# Reading Replacements in a Nanobody Against a YCII-Related Domain-Containing Protein

The target is the YCII-related domain-containing protein from Sordariomycetes.

Target sequence: MPGQNDFLVQIPDQENALQKRMANIGAHLAHNKPLLEQGTLILSGPTLTRHPDTPAEGLSITGSVLILRTGTEEEVRRMLAKDPLAKVGVWNMDRVTVTPYRCGLWRPY

Starting nanobody, numbered sequentially from its first residue: QVQLQESGGGLVQPGGSLRLSCAASGFTVSDRSMGWFRQAPGKEREFVAASLSKGGYINYADSVKGRFTISTDNAKNTVYLQMNSLNSGDTAVYYCAATKGPKGLSLDPDAWDYWGQGTQVTVSS

Computed backbone of the complex, before any changes:
């Protein structure tokens, strides 16, 4: 069978992107739902400058982290480019890092 | 038939507090983006706060951040806006809004699908 490889993806947001991210977060979640169900997306969530003191404070978001299971880094970058956060300019696509990764241990919810 | 009904508005002195409620029917608040907007006479409807329970996303307008808190009570299918440290610039009709399904937390009123009738908040000078 063709190899399936894991990739750790780190993507900073563009400067002043928070309101654009908030406007598009629903589309982003909907885009990623089928990828999660297919097993292509293993994990996704925002990075923060700090954890909030209370839930009502909201999140101090700086970007995103994803773990994707696919064949090559080129395929990863094509998948990222289709994400609503890439399309609308929330993600700084010039600063994406893609690191070969091996999922060893994880705890689902 | 989706309905949103605001309550809790009224007259308050500067520095005071109010809690607005938005009771929803015809859908589950945890399945949607829920938001608050306000409109002062002669001005456009402006964003105040919004939340999406999935993922814990919350968005506040800069003018209310730190003073207002949005929250939900899923058992009552109700969204709240706790407003503290009120000033005369907060005088407006406050509207509850919702999207079809789990959408974004946009500042743009045109991105929101359902609206309540509004509740008046007046901060005396």
């Amino acid at each position: 069978m063709p190899g399936q490889n894991d990739f750790l993806v780190q993507i900073p947001d563009q400067e002043n992107a928070l309101q654009k991210r908030m406007a598009n977060i629903g589309a982003h979640l909907a885009h990623n739902k089928p990828l999660l169900e297919q097993g292509t997306l293993i994990l996704s969530g925002p990075t923060l400058t700090r954890h909030p003191d209370t839930p009502a404070e909201g999140l101090s978001i700086t970007g995103s982290v994803l773990i994707l299971r696919t064949g090559t880094e080129e395929e990863v970058r094509r998948m990222l480019a289709k994400d609503p956060l890439a399309k609308v300019g929330v993600w700084n696509m010039d600063r994406v890092t893609v690191t070969p990764y091996r999922c060893g241990l994880w705890r689902p919810y | 038939q989706v309905q949103l009904q605001e309550s809790g508005g009224g007259l308050v002195q500067p520095g005071g507090s109010l809690r607005l409620s938005c009771a929803a029917s015809g859908f589950t608040v945890s399945d949607r983006s829920m938001g608050w907007f306000r409109q002062a006479p002669g001005k456009e409807r402006e964003f105040v706060a919004a939340s999406l329970s999935k993922g814990g996303y919350i968005n506040y307008a800069d003018s209310v951040k730190g003073r207002f808190t949005i929250s939900t009570d899923n058992a009552k299918n109700t969204v709240y806006l706790q407003m503290n440290s009120l000033n005369s610039g907060d005088t407006a009709v406050y509207y509850c809004a919702a999207t079809k399904g789990p959408k974004g937390l946009s500042l743009d009123p045109d991105a929101w699908d359902y609206w309540g009738q509004g509740t008046q908040v007046t901060v005396s000078s």

The structures and the direction of every binding change were computed; none was confirmed by measurement.

## Tyr57Val, Asn59Gln, Gly104Asn, Leu105Arg

In the prediction, Tyr57Val, Asn59Gln, Gly104Asn and Leu105Arg together appeared strongly detrimental to binding, compared with the reference, meaning the best design so far (here the starting nanobody). In CDR2, Tyr57 had rested against the target's Ile25 and Ile61, while Asn59 hydrogen-bonded to its Gln19 and touched Met22. In CDR3, Leu105 had held Met22 through its side chain and a backbone-to-backbone hydrogen bond. The candidate could not be placed reliably, so its new contacts are unknown. Arginine's charge probably suited the space beside Met22 poorly. The reference stayed as it was.

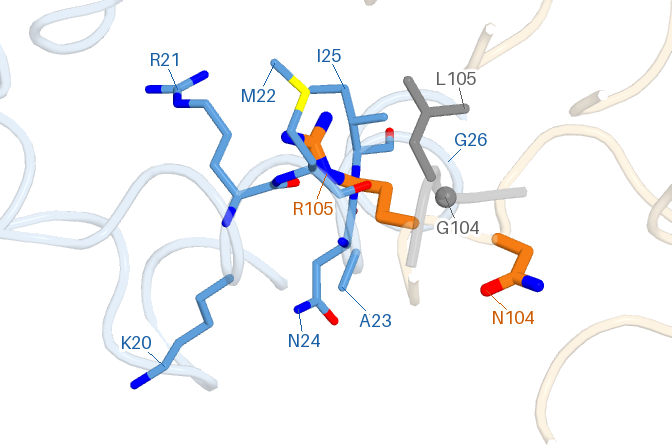
Gly104Asn and Leu105Arg near target residues Met22 to Gly26, with old side chains gray, new ones orange and target residues blue; the variant is laid onto the earlier design's pose. Dashes in these pictures mark polar contacts in a single prediction; some don't hold up in repeat predictions, and the text doesn't count them.

## Gly55Val, Tyr57His, Asn59Ser, Ser106Thr

Upon Gly55Val, Tyr57His, Asn59Ser and Ser106Thr, the complex with the target was predicted to form far less readily. These CDR2 and CDR3 positions had included Tyr57 against the target's Ile25 and Ile61, Asn59 bonded to Gln19, and Ser106 against Ala23. No trustworthy placement emerged for the candidate. Histidine, smaller and more polar than tyrosine, may have covered the two isoleucines less well. The reference was unchanged.

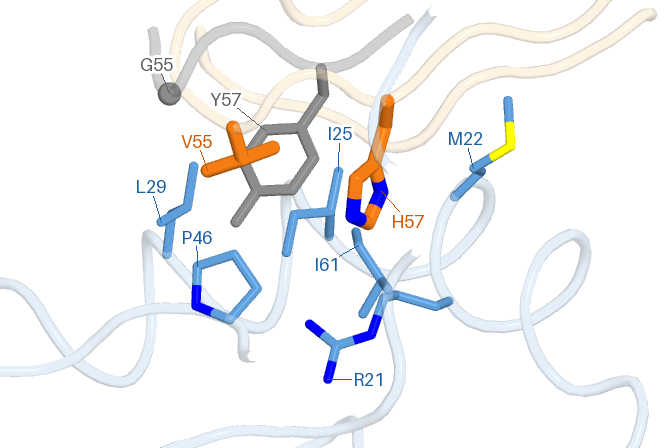
Gly55Val and Tyr57His beside target residues Ile25, Leu29 and Ile61.

## Thr99Asp, Pro102Ile, Gly104Asp

Entry for the Thr99Asp, Pro102Ile and Gly104Asp variant, all in CDR3. Computed verdict: a plainly improved binder. Gly104 had only brushed the target's Met22, Ala23, Ile25 and Gly26. Asp104 sat against Ala23, and its side chain hydrogen-bonded to the backbone of Ile25 and Gly26. Residue 99 touched nothing steadily, residue 102 still only grazed Gly26, and the binder's Lys54 lost its contact with Leu29. The likeliest reason is that aspartate supplied a polar side chain that glycine lacks. All three replacements were carried into the new reference.

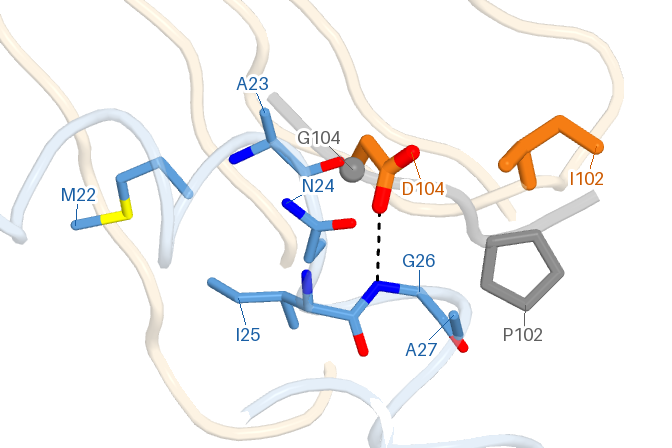
Pro102Ile and Gly104Asp facing target residues Ala23, Ile25 and Gly26.

## Gly55Phe, Asp99Thr, Asp104Gly, Leu107Glu

Gly55Phe, Asp99Thr, Asp104Gly and Leu107Glu were together predicted to disfavor complex formation, by a plain margin. In CDR2, Phe55 gained a contact with the target's Leu29, and the binder's Tyr57 gained one with Met22. In CDR3, Gly104 gave up the hydrogen bonds to Ile25 and Gly26, Glu107 lost most of Leu107's contact with Gln19, and Ser106 lost Ala23. Glycine has no side chain to make the bonds aspartate made, which probably outweighed the gains. The reference was retained.

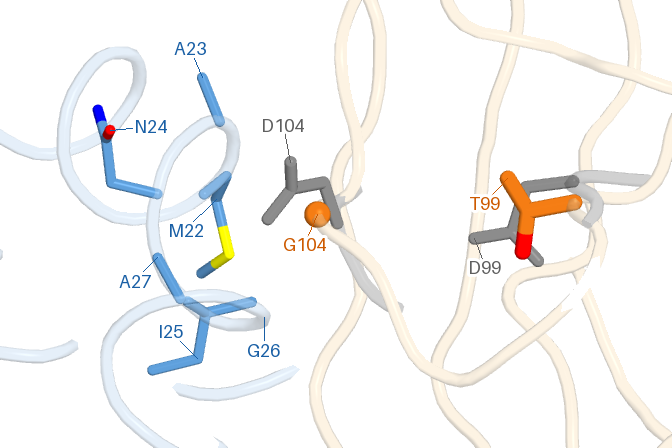
Asp99Thr and Asp104Gly near target residues Ala23, Ile25 and Gly26.

## Gly55Phe, Ser106Lys, Leu107Thr

Due to Gly55Phe, Ser106Lys and Leu107Thr, the interaction was plainly undermined, according to the prediction. Phe55 in CDR2 again met the target's Leu29, and Tyr57 and Asp104 picked up contacts elsewhere. In CDR3, however, Lys106 only grazed Ala23, and Thr107 only grazed Gln19, where Leu107 had packed firmly. Threonine's smaller side chain may explain the weaker hold on Gln19. None of the three was kept.

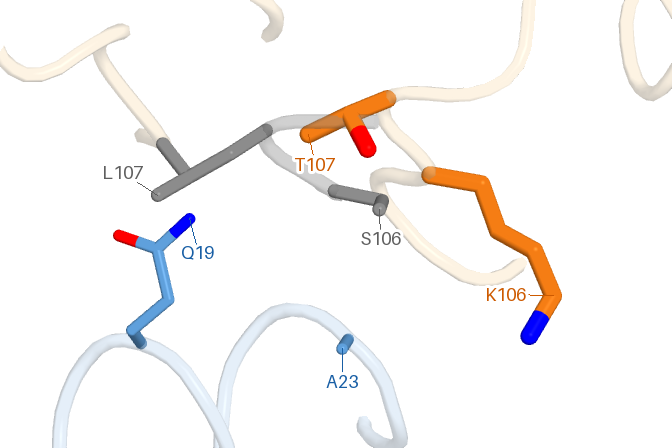
Ser106Lys and Leu107Thr beside target residues Gln19 and Ala23.

## Tyr57His, Asn59Ser, Ser106Tyr, Leu107Asn

Predicted binding affinity following Tyr57His, Asn59Ser, Ser106Tyr and Leu107Asn turned out far lower. In the reference, CDR2's Tyr57 lay against the target's Ile25, Pro46 and Ile61, and Asn59 bonded to Gln19. In CDR3, Ser106 met Ala23 and Leu107 met Gln19. The model could not settle on a position for this candidate. Serine is shorter than asparagine and may not have reached Gln19 as well, though no single replacement can be blamed. The reference stood.

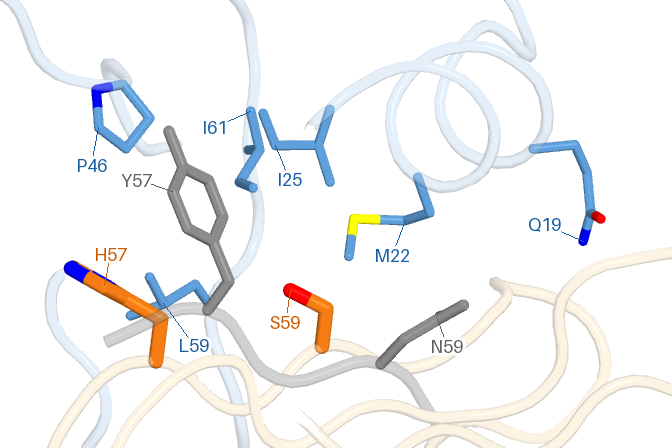
Tyr57His and Asn59Ser near target residues Gln19, Met22, Ile25 and Ile61.

## Ser33Ala, Asn59Leu, Ser106Lys

Ser33Ala, Asn59Leu and Ser106Lys together appeared beneficial to binding, a plain gain in the prediction. Ser33 in CDR1 had no steady target contact, and neither did Ala33. In CDR2, Leu59 gave up asparagine's hydrogen bond to the target's Gln19 but packed against both Gln19 and Met22. In CDR3, Lys106 kept touching Ala23 and added a side-chain hydrogen bond to its backbone. Asp104 also extended its bonding to Ala27. A greasy leucine probably suited Met22 well. All three replacements entered the reference.

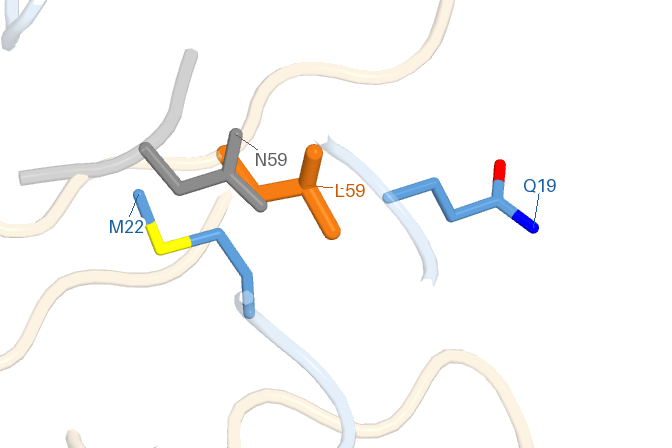
Asn59Leu against target residues Gln19 and Met22.

## Lys103Gln, Asp104Asn, Leu105Pro

Upon Lys103Gln, Asp104Asn and Leu105Pro, all in CDR3, the complex was predicted to form far less readily. Lys103 had only grazed the target's Ile25 and Gly26. Asp104 had bonded to the backbone of Ile25, Gly26 and Ala27, and Leu105 had shared a backbone hydrogen bond with Met22. The candidate's placement was unreliable. Proline's constrained backbone may have disturbed that last bond. The reference did not change.

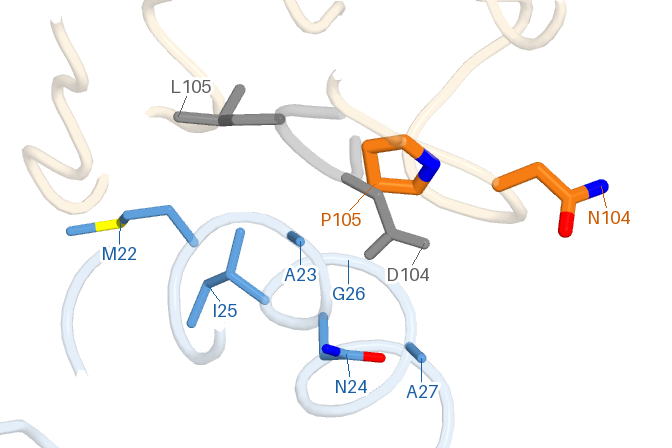
Asp104Asn and Leu105Pro near target residues Met22, Ile25, Gly26 and Ala27, with the variant laid onto the earlier design's pose.

## Ile58Tyr, Ile102Leu, Asp104Leu

Entry for the Ile58Tyr, Ile102Leu and Asp104Leu variant. Computed verdict: a severely impaired binder. Ile58 in CDR2 had nestled against the target's Ala56 and Gly58. In CDR3, Ile102 had grazed Gly26 and Ala27, while Asp104 made its hydrogen bonds nearby. No dependable pose was found. Leucine's side chain cannot form hydrogen bonds, a probable contributor. The reference was kept.

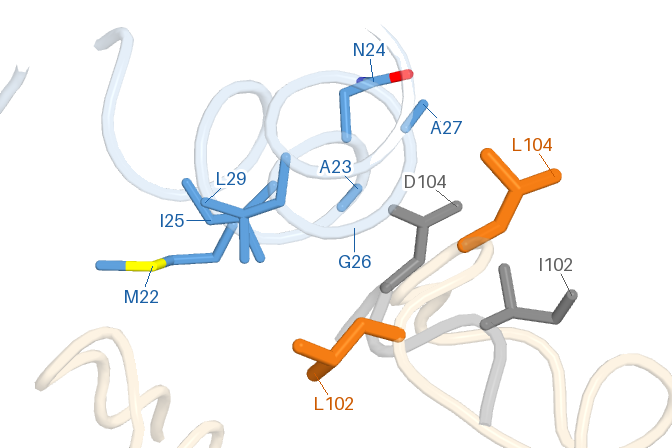
Ile102Leu and Asp104Leu near target residues Ala23, Ile25, Gly26 and Ala27, with the variant laid onto the earlier design's pose.

## Leu59Asn, Leu105Phe, Trp112Tyr

Leu59Asn, Leu105Phe and Trp112Tyr were together predicted to disfavor complex formation strongly. CDR2's Leu59 had covered the target's Gln19 and Met22, and CDR3's Leu105 had also held Met22. Trp112, in CDR3 too, had no steady contact. The modelled position was again too uncertain to read. Phenylalanine's bulkier ring may have fitted poorly at 105. The reference remained.

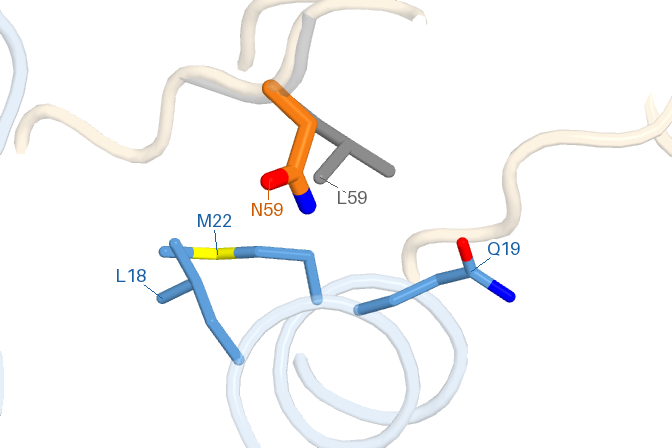
Leu59Asn near target residues Leu18, Gln19 and Met22, with the variant laid onto the earlier design's pose.

## Gly55Phe, Gly56Asp, Asp110Ser, Ala111Ser

Due to Gly55Phe, Gly56Asp, Asp110Ser and Ala111Ser, the interaction was plainly reinforced in the prediction. In CDR2, Gly55 had barely met the target's Leu59, whereas Phe55 packed on Leu29. Asp56 kept glycine's light touches on Gly58 and Leu59 and added one on Pro55. Residues 110 and 111 in CDR3 had no steady contact before or after. Phenylalanine probably helped by offering leucine a large nonpolar surface. All four replacements joined the reference.

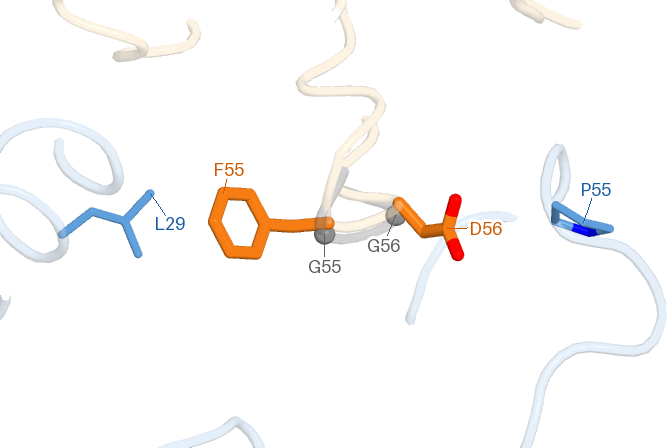
Gly55Phe and Gly56Asp near target residues Leu29 and Pro55.

## Leu52Phe, Leu59Ile, Asp104Asn, Leu105Met

Predicted binding affinity following Leu52Phe, Leu59Ile, Asp104Asn and Leu105Met turned out far lower. Yet most contacts survived. In CDR2, Phe52 still grazed the target's Leu29, though no longer Ile25, and Ile59 even added Leu18. In CDR3, Asn104 kept its bonds and gained one to Ala23, while Met105 held Met22 as before. Lys106 lost its bond to Ala23. These contacts do not account for so large a fall. The reference was untouched.

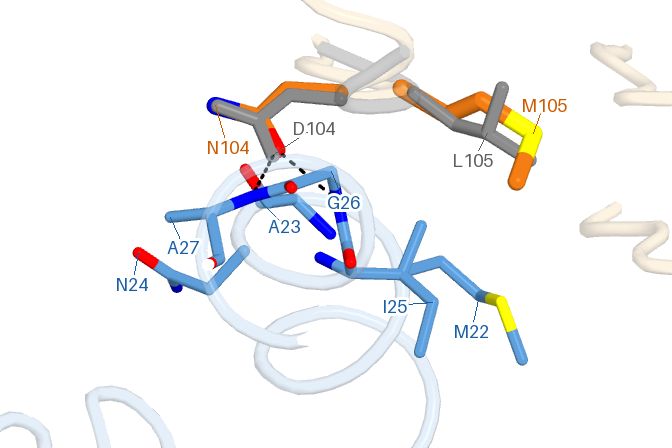
Asp104Asn and Leu105Met near target residues Met22, Ala23, Ile25, Gly26 and Ala27.

## Asp104Lys, Leu105Ile, Lys106Thr

Asp104Lys, Leu105Ile and Lys106Thr, all in CDR3, together appeared strongly detrimental to binding in the prediction. Lys104 still met the target's Ala23 but lost aspartate's bonds to Ile25, Gly26 and Ala27. Ile105 kept its hold on Met22 and added a backbone bond to Ala23, while Thr106 lost lysine's side-chain bond there. Reversing the charge at 104 is a plausible cause. The reference stayed in place.

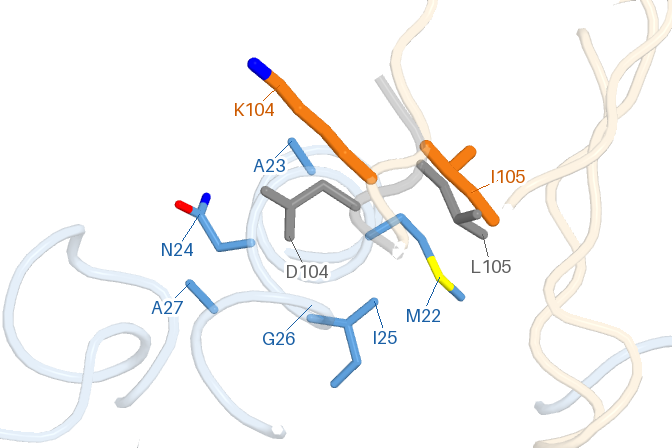
Asp104Lys and Leu105Ile near target residues Met22, Ala23, Ile25, Gly26 and Ala27.

## Asp104Gly, Lys106Ser, Leu107Ala

Upon Asp104Gly, Lys106Ser and Leu107Ala, the complex was predicted to form far less readily. All three CDR3 positions loosened. Gly104 made none of aspartate's hydrogen bonds, Ser106 merely brushed the target's Ala23, and Ala107 merely brushed Gln19. Each new side chain was smaller, so less surface was probably covered. The reference was preserved.

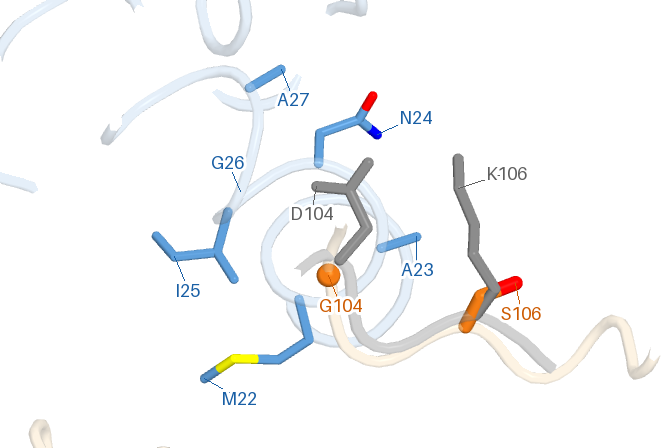
Asp104Gly and Lys106Ser near target residues Ala23, Ile25, Gly26 and Ala27.

## Asp56Gly, Leu59Asn, Asp104Gly

Entry for the Asp56Gly, Leu59Asn and Asp104Gly variant. Computed verdict: a severely impaired binder. In CDR2, Gly56 lost a light touch on the target's Pro55, while Asn59 still lay against Gln19 and Met22. In CDR3, Gly104 lost the bonds to Ile25, Gly26 and Ala27. That last loss is the clearest likely reason. The reference held.

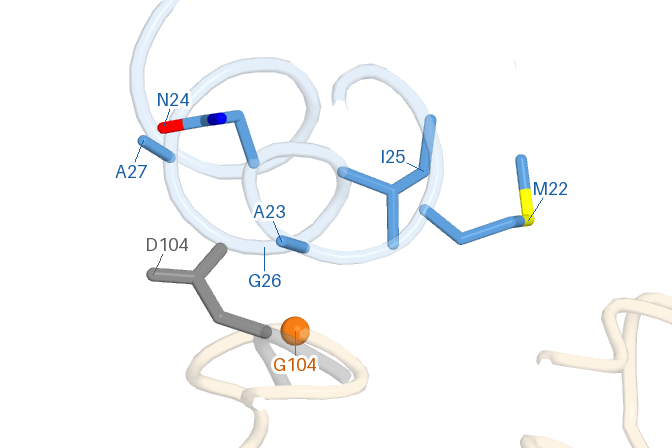
Asp104Gly near target residues Ala23, Ile25, Gly26 and Ala27.

## Asp56Gly, Leu59Asn, Ile102Tyr

Asp56Gly, Leu59Asn and Ile102Tyr were together predicted to disfavor complex formation strongly. Asp104 was intact this time. In CDR2, Gly56 lost its touch on the target's Pro55, and Asn59 still met Gln19 and Met22. In CDR3, Tyr102 grazed Gly26 but no longer Ala27. Such small changes explain little, though polar asparagine may have suited Met22 less than leucine did. The reference was not replaced.

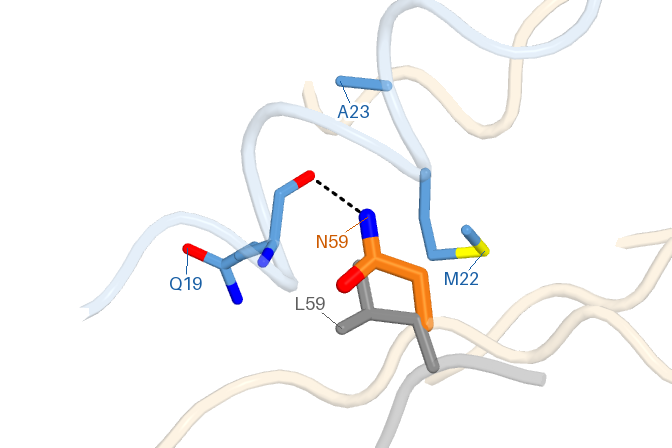
Leu59Asn near target residues Gln19, Met22 and Ala23.

## Tyr57Trp, Ile58Phe, Leu105Lys

Due to Tyr57Trp, Ile58Phe and Leu105Lys, the interaction was severely undermined, according to the prediction. In CDR2, Tyr57 had touched the target's Met22, Ile25 and Leu59, and Ile58 had touched Ala56 and Gly58. CDR3's Leu105 had gripped Met22. The candidate's pose could not be trusted. Lysine's charge beside Met22 was a probable handicap. The reference carried on.

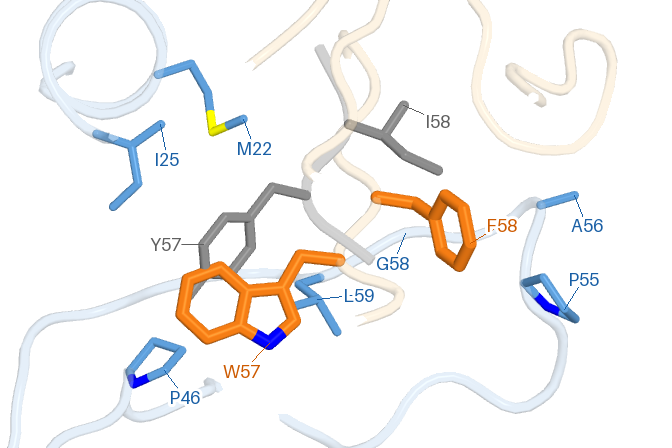
Tyr57Trp and Ile58Phe near target residues Met22, Ile25, Ala56, Gly58 and Leu59.

## Asp56Gly, Leu59Phe, Leu105Ile

Predicted binding affinity following Asp56Gly, Leu59Phe and Leu105Ile turned out far lower. In CDR2, Phe59 still covered the target's Gln19 and Met22, and Tyr57 gained Ile61. In CDR3, Ile105 kept both its contacts with Met22, but Lys106 lost its bond to Ala23. The contacts leave most of the decline unexplained. The reference was kept.

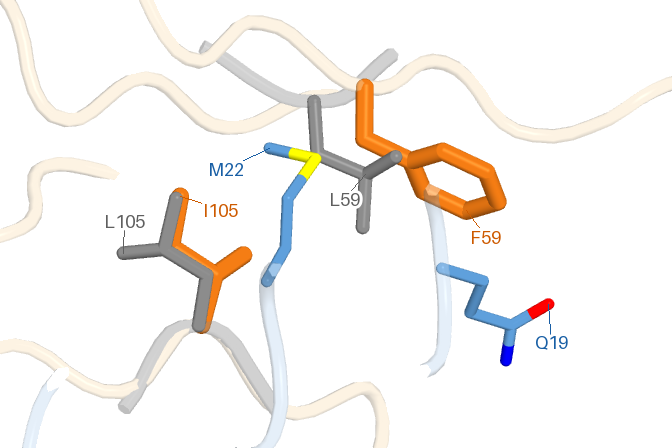
Leu59Phe and Leu105Ile near target residues Gln19 and Met22.

## Asp56Ser, Ile102Ala, Leu105Asn, Leu107Asn

Asp56Ser, Ile102Ala, Leu105Asn and Leu107Asn together appeared strongly detrimental to binding in the prediction. The modelled binder settled in a different pose. CDR2's Ser56 had no steady contact. In CDR3, Ala102 grazed the target's Ala30, Asn105 left Met22 to graze Ala27 and Ala30, and Asn107 lost Gln19. Exchanging two leucines for polar asparagines probably weakened the nonpolar contact. The reference survived.

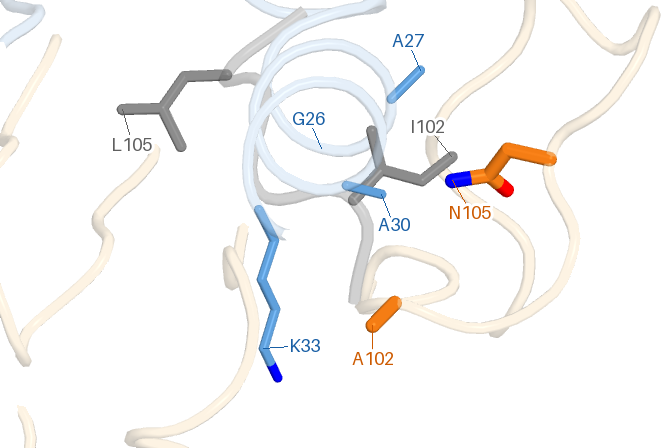
Ile102Ala and Leu105Asn near target residues Gly26, Ala27 and Ala30, with the old binder laid onto the new pose.

## The overall best design

The best design was the reference set by Gly55Phe, Gly56Asp, Asp110Ser and Ala111Ser, which also carried the two earlier sets of improvements. It was predicted to bind far better than the starting nanobody.

Final sequence: QVQLQESGGGLVQPGGSLRLSCAASGFTVSDRAMGWFRQAPGKEREFVAASLSKFDYILYADSVKGRFTISTDNAKNTVYLQMNSLNSGDTAVYYCAADKGIKDLKLDPSSWDYWGQGTQVTVSS

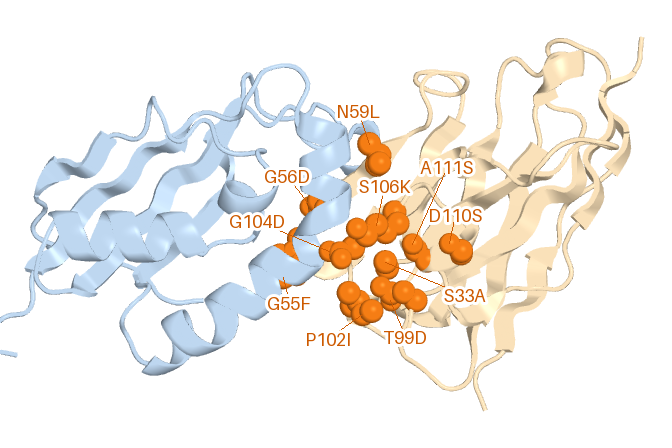
The whole final complex, with the target pale blue, the binder pale orange and the side chains that differ from the start shown as orange spheres.

## What this target wants from a binder

The predictions favored a nonpolar CDR2 surface joined to a CDR3 that combines hydrogen bonds with a leucine anchor. Because replacements always came in groups, these lessons describe patterns, not isolated effects.

In CDR3, position 104 favored aspartate, whose side chain bonded to the backbone around the target's Ile25 to Ala27. Glycine, asparagine, leucine and lysine there all accompanied losses, although asparagine once kept the bonds. Position 105 favored leucine against Met22. Charged, polar, proline and even similar nonpolar substitutes all fell in much weaker candidates, the similar ones for reasons the contacts do not show. Leucine also looked best at 107, against Gln19. Lysine at 106 depended on its partners, appearing in one weaker and one stronger candidate.

In CDR2, tyrosine at 57 and isoleucine at 58 were best left alone. Leucine at 59 suited Gln19 and Met22, and phenylalanine at 55 reached Leu29 but did not rescue candidates with a weakened CDR3. Aspartate at 56 was worth keeping, though its light contacts make its role uncertain.

The main things to avoid were losing the side-chain bonds at 104, placing charge at 105 and shrinking the side chain at 107.